Scientist: The target is a DUF7662 domain-containing protein from Bacillaceae, possibly just one domain of it, and the binder is a nanobody.

Target sequence: MPKISVYLPLSHYLEQQVSAGKSLVKLSFNEIENLIKGELPPTARNNRNWWANSYNEKSRQCSAWLDYNWIKEDVKLKEEYVVFRYKT

Starting nanobody: QVQLQESGGGLVQAGGSLRLSCAASGTLYNILFMGWYRQAPGKEREFVATINRVGGTSYADSVKGRFTISRDNAKNTVYLQMNSLKPEDTAVYYCAVEKAVSYDSDEIYEYWGQGTQVTVSS

This is the structural model for those sequences.
């Protein structure tokens, strides 16, 4: 069976937003945890590089937004939110 | 560290077709998006089409249904098939690549070609 990313619900949420005409989306870490029905890893909460727009062999979470034509525009670790922008 | 060379522009009658190509060379790892933009005289550069690494595409409303972006990963080349061309499509078309600086950076660098002229006569 194909492997399903834990972050697929985030991808679907972003798809819904662009379909609704939104090209900029702010999500709290808690909102993301609600979408994925699980916890973000400690590195996501403590290291902005977890949110980097960069593919690597050890980390594939950016596929959840990059493969759907969204870019992480900003992340605020203290305020606990991330901002995504649709690629145009 | 990424060089882009566009080709395929020219003069075409309204209703005609052209296919643009953009060959990428240099340091090609971590490419996030490849795409096309255009700029008509006296206007701002505008988005035309983009393709991501898994083949997902996005188009400006003004070109949907008429233009198709595609890529050949083996050749590191992106294409823009332009059908049903209109005089308002007249512009210089630029290939662009967006690339991550490294696997642990949140910076994206943009690389641009020199452009290829497309002229659509009525």

Where is the site?

Colleague: It spans helix residues R48, N49 and L66 to Y68, strand residues I71 to D74 and Y86, and loop residues A52 to N56, N69, K87 and T88. Numbering runs sequentially along each chain, without an antibody scheme. All structures and binding outcomes here are computed, and none is measured.

Scientist: Mutations are in the nanobody, and each trial is compared with the best design so far, the baseline. What does F33→Y/S58→A/Y103→F do?

Colleague: It scores far below the start, with no reliable pose. In the baseline, CDR1's F33 nestles against target L66, N69, I71 and K87, CDR2's S58 meets Y86, and CDR3's Y103 lies against N56. A hydroxyl at 33 may suit that partly greasy patch poorly, but the mutations can't be separated.

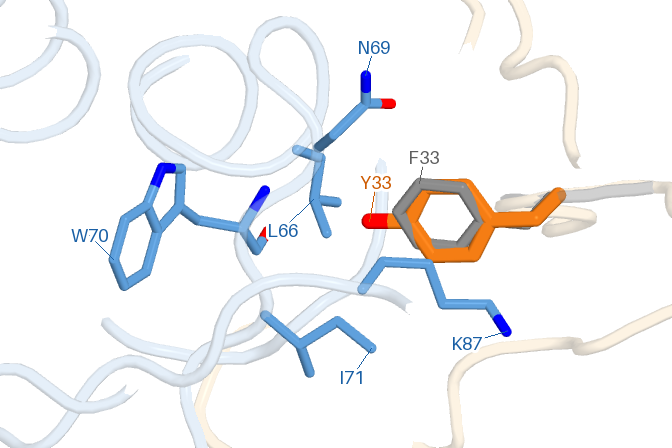
F33→Y overlaid on the baseline pose near L66, N69, I71 and K87, with the old side chain gray, the new orange and target residues blue. Here and below, any dashes link polar atoms that lie close in one sampled model; the discussion ignores those that don't recur across predictions.

Scientist: And S105→A/D106→Q, in CDR3?

Colleague: It scores level with the baseline, which stays. A105 rests more fully on target A52 and N53, while Q106 replaces aspartate's salt bridges to R48 and K72 with hydrogen bonds. A neutral polar group seems adequate there, though A105 could be compensating.

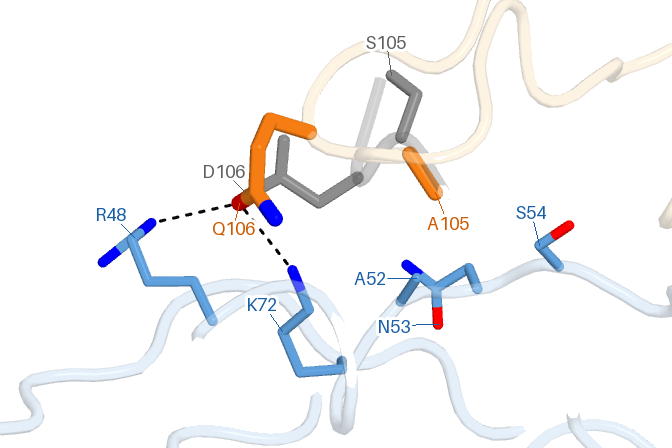
S105→A/D106→Q with target R48, A52, N53 and K72.

Scientist: What about T50→D/A100→N/D106→F?

Colleague: The calculation strongly disfavors it and finds no dependable pose. Originally T50 grazes target K87, and A100 sits against S54. Phenylalanine cannot replace D106's polar bonds to R48 and K72, which is one possible cause among the three mutations.

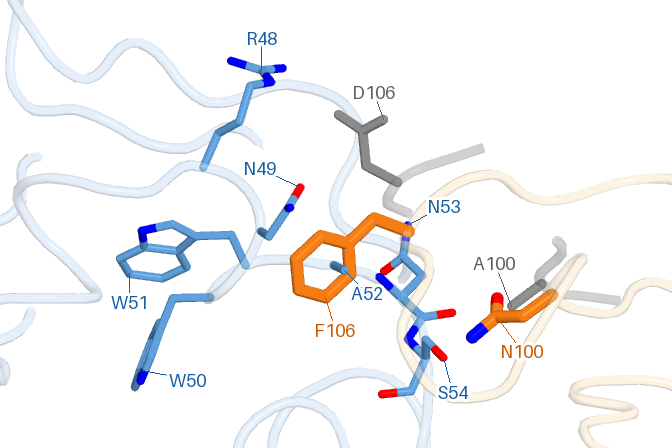
A100→N and D106→F overlaid on the baseline pose near target R48, N49 and S54.

Scientist: How does L32→I/S58→A/S102→G fare?

Colleague: About the same, so it isn't kept. Residue 32 stays on target Y55 and trades N53 for L66. A58 only brushes Y86, and G102 loses serine's backbone hydrogen bond to S54. Those contacts look dispensable, and S58→A now seems an unlikely sole cause of the first trial's drop.

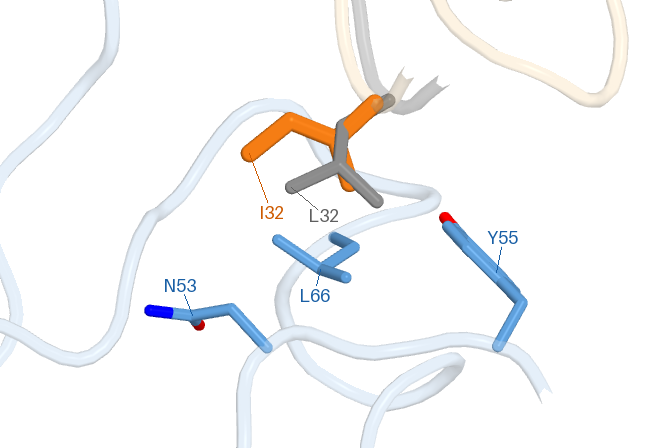
L32→I with target N53, Y55 and L66.

Scientist: What happens with E98→A alone?

Colleague: It scores far below the baseline, and the pose becomes uncertain. E98, in CDR3, lies against target K87 and forms a salt bridge with it. Alanine has neither the reach nor the charge, suggesting that this pairing anchors the interface.

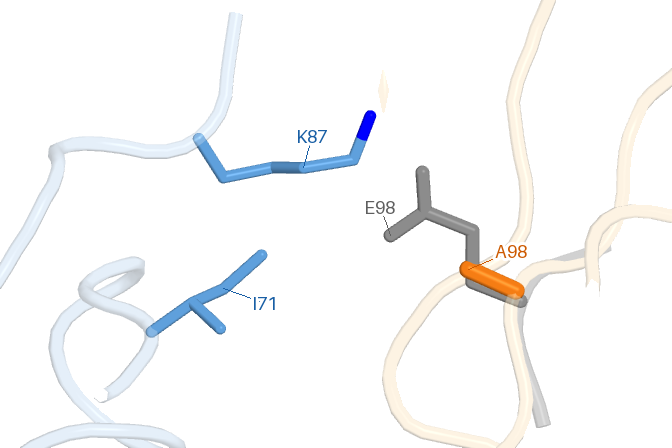
E98→A overlaid on the baseline pose near target I71 and K87.

Scientist: And L32→Q/V54→A?

Colleague: That pair is heavily disfavored, with no trustworthy pose. L32 normally leans on target N53 and Y55, and CDR2's V54 on D67. Making one polar and the other smaller could weaken the packing at either place.

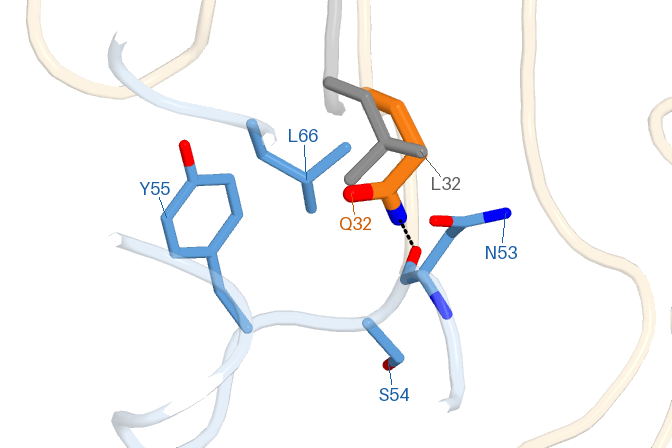
L32→Q with target N53, Y55 and L66.

Scientist: What comes of S58→V/S102→G/Y109→I?

Colleague: It scores above the start and becomes the baseline. V58 fits against target N69 as well as Y86, although the binder's T57 loses its backbone hydrogen bond to N69. G102 only skims S54, and residue 109 has no lasting target contact before or after. Valine's extra nonpolar surface is a plausible reason, but no variant isolates it.

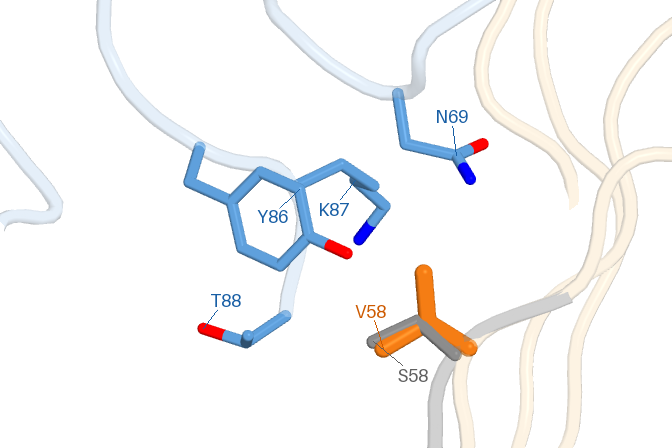
S58→V with target N69 and Y86.

Scientist: On that baseline, what does I108→L do?

Colleague: The calculation shows no real preference, so the baseline stands. Either side chain at this CDR3 position covers target I71. Elsewhere, framework Y37 gains contact with T88, while A100 and Y103 slip off S54 and N56. Both hydrophobic shapes appear acceptable.

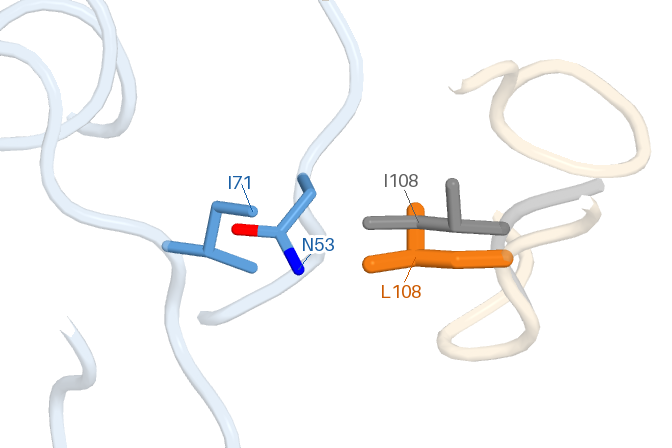
I108→L with target N53 and I71.

Scientist: How about L32→D/E98→Y/Y103→A?

Colleague: It scores well below the baseline, without a credible pose. A charge replaces the leucine touching target N53, Y55 and L66, the acid paired with K87 disappears, and so does the ring against N56. Given E98→A, losing the acid might be enough.

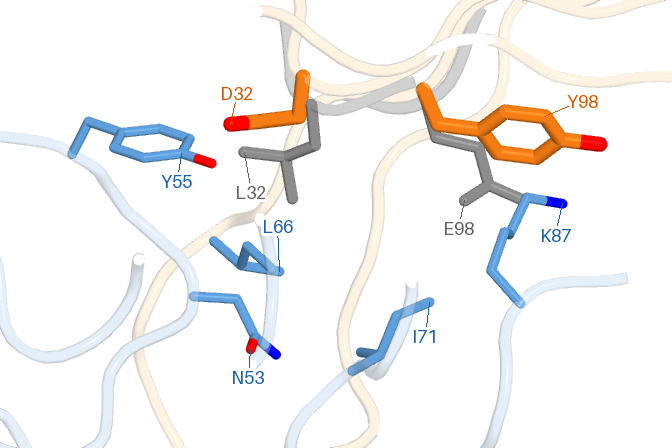
L32→D and E98→Y overlaid on the baseline pose near target Y55, L66 and K87.

Scientist: And N52→D/T57→Q, in CDR2?

Colleague: The calculation disfavors it sharply, leaving the pose unresolved. The binder's N52 hydrogen-bonds to target N69 and the backbone of L66 and D67, whereas T57 hardly reaches N69. Aspartate lacks asparagine's hydrogen-bond donor and would bring negative charge near D67, making it the likelier cause.

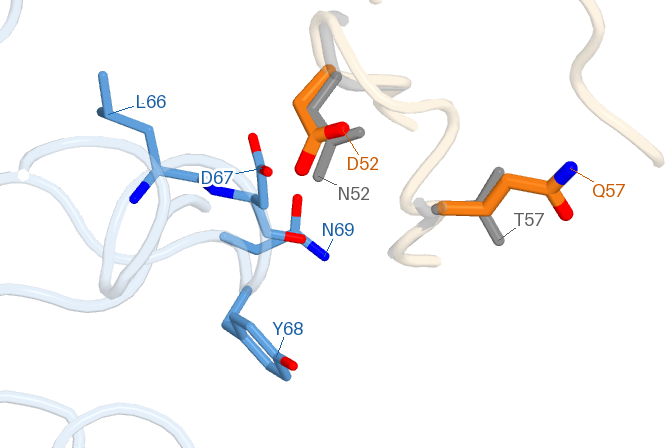
N52→D/T57→Q overlaid on the baseline pose near target L66, D67 and N69.

Scientist: What of N30→R/N52→D/R53→L?

Colleague: This scores far below the baseline too, with no settled pose. N30 has only glancing contact with target S54 and Y55, while R53 lies against Y55. The recurring N52→D is suspect, though again it has company.

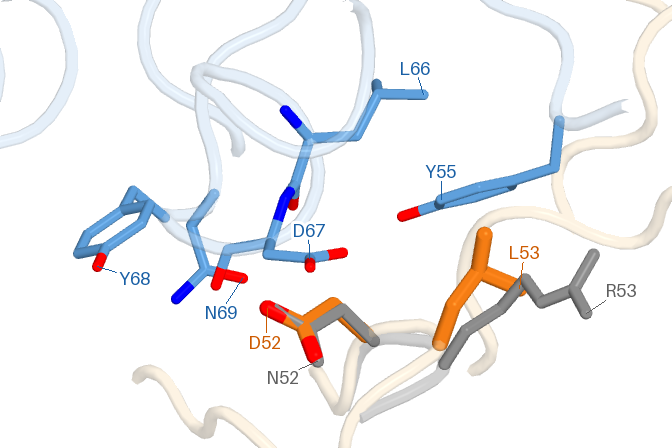
N52→D and R53→L overlaid on the baseline pose near target Y55, D67 and N69.

Scientist: Does V101→P change anything?

Colleague: It scores on a par with the baseline and isn't adopted. Neither residue holds a contact with the target. Nearby, I108 gains target N53 and D106 approaches the like-charged D74. CDR3 apparently accommodates proline's restricted backbone here.

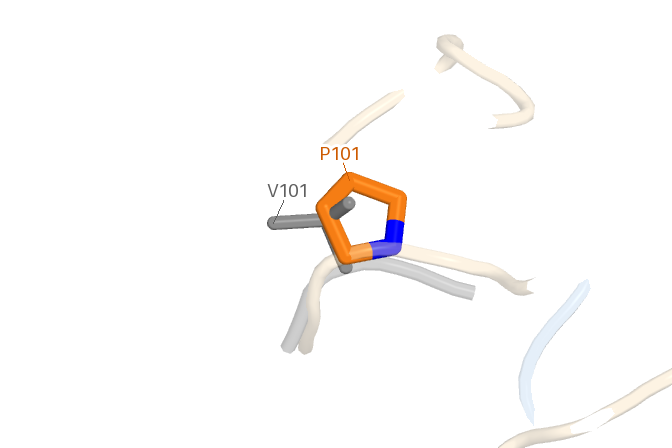
V101→P, with no target residue close enough to be drawn.

Scientist: And F33→K by itself?

Colleague: It is strongly disfavored, and no convincing pose emerges. The ring that spans target L66, N69, I71 and K87 gives way to a flexible, positive chain. That probably sacrifices hydrophobic packing and adds repulsion from K87.

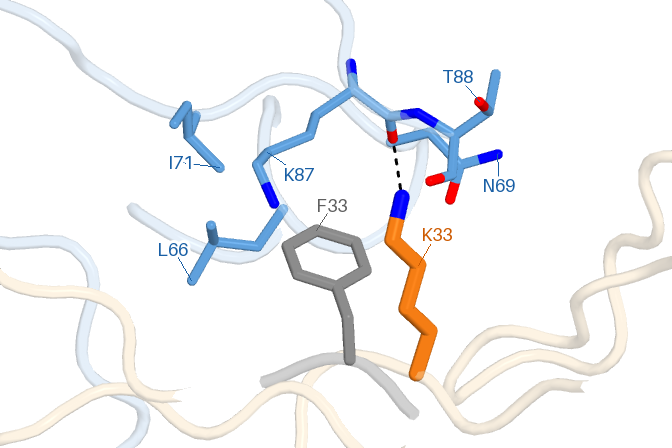
F33→K with target L66, N69, I71 and K87.

Scientist: What does E98→D do?

Colleague: The calculation favors it, making it the new baseline. The shorter acid keeps both the packing and the salt bridge with target K87. Y37 gains packing and a hydrogen bond at T88, while N52 loses its bond to L66 and A100 leaves S54. Aspartate may hold the lysine in a better geometry, but that is an inference.

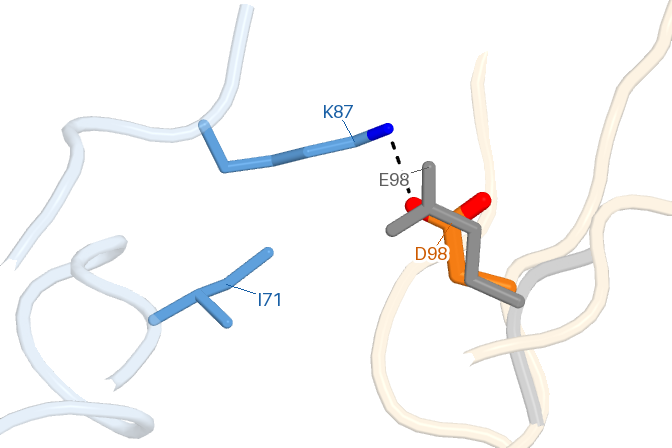
E98→D with target I71 and K87.

Scientist: How does N52→R/R53→Y compare?

Colleague: It scores far lower, and its placement is unreliable. Arginine is probably too long to reproduce N52's hydrogen bonds to target N69 and the D67 backbone, despite D67's opposite charge. Replacing R53 against Y55 may also contribute.

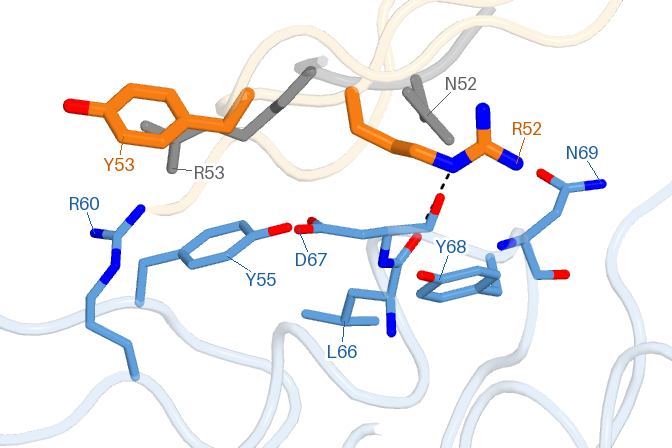
N52→R/R53→Y with target Y55, D67 and N69.

Scientist: And V54→L/D98→Q/G102→A?

Colleague: The calculation disfavors it by a wide margin and offers no firm pose. Leucine adds bulk where V54 meets target D67, and G102 has no stable contact to lose. Glutamine cannot form the salt bridge to K87, which fits the other losses of acid at 98 without proving the cause.

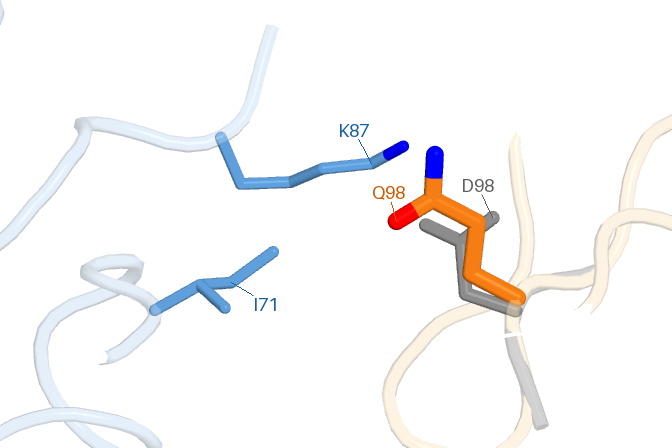
D98→Q overlaid on the baseline pose near target I71 and K87.

Scientist: What about V54→P/G56→R/Y103→F?

Colleague: It scores below the baseline. P54 still touches target D67. Where G56 just brushes N69, R56 forms a salt bridge with E15, hydrogen-bonds to the D67 backbone and lies against Y68. But F103 gives up tyrosine's contacts with N49, S54 and N56, F33 loses L66, and V58 loses N69 and Y86. The new contacts apparently don't repay the disrupted packing.

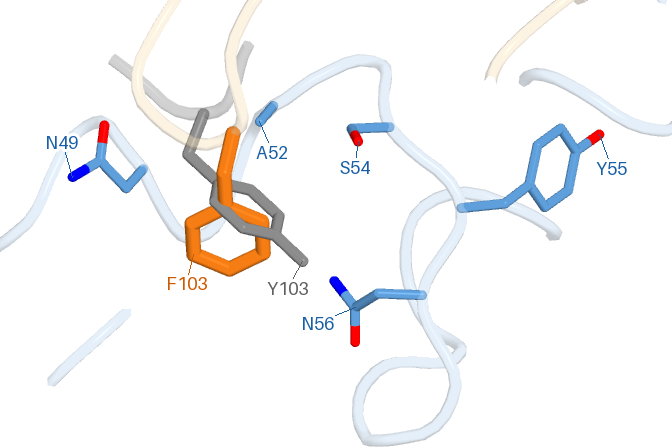
Y103→F with target N49, A52, S54 and N56.

Scientist: And N52→Q alone?

Colleague: It is heavily disfavored, with no clear pose. Glutamine keeps the amide but adds a methylene, so the hydrogen bonds to target N69 and the D67 backbone seem to need asparagine's exact reach.

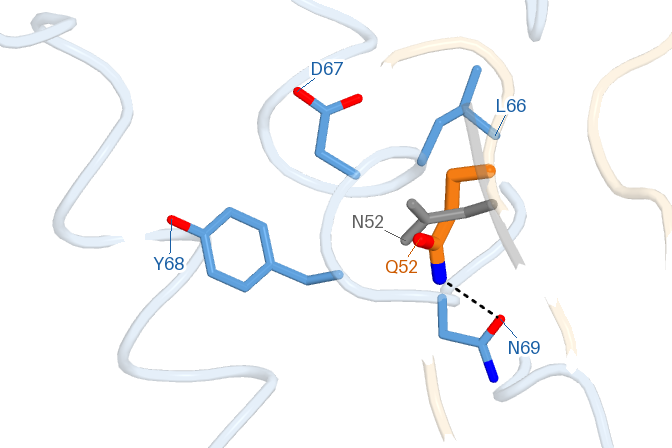
N52→Q with target D67 and N69.

Scientist: What does I108→L/E110→K give?

Colleague: It scores above the baseline and is carried forward. L108 covers target I71 as isoleucine does. E110 barely reaches K87, and K110 puts a like charge near it, so the contacts don't explain the gain. I108→L makes little difference on the earlier baseline, hinting at E110→K or the combination.

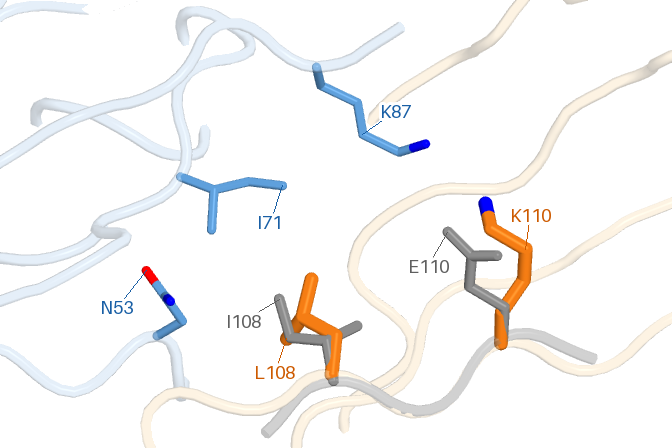
I108→L/E110→K with target N53, I71 and K87.

Scientist: Which design is best overall?

Colleague: That one, which scores far above the start and has a confidently predicted interface. It carries S58→V/E98→D/S102→G/I108→L/Y109→I/E110→K.

Final nanobody: QVQLQESGGGLVQAGGSLRLSCAASGTLYNILFMGWYRQAPGKEREFVATINRVGGTVYADSVKGRFTISRDNAKNTVYLQMNSLKPEDTAVYYCAVDKAVGYDSDELIKYWGQGTQVTVSS

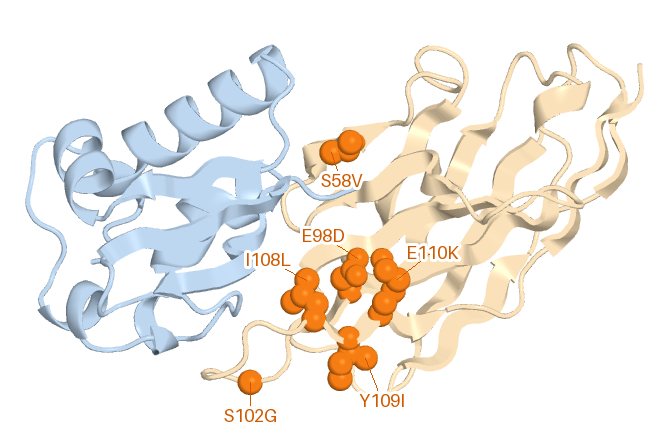
The final complex, with the target pale blue, the binder pale orange and side chains that differ from the start as orange spheres.

Scientist: So what does this target want from a binder?

Colleague: The predictions most clearly favor an acid at binder position 98 for target K87, preferably aspartate, phenylalanine at 33 against L66 and I71, and asparagine at 52 for N69 and the D67 backbone. Around these, they accept leucine or isoleucine at 32 against Y55 and at 108 against I71. With less certainty, they favor valine at 54 and 58, tyrosine at 103, and aspartate or glutamine at 106 facing R48 and K72. Framework Y37 and F47 meet T88 but go untested. The calculation argues against removing the acid at 98, putting lysine at 33 or lengthening 52, and, from combined mutations only, against an acid at 52 or polar side chains at 32.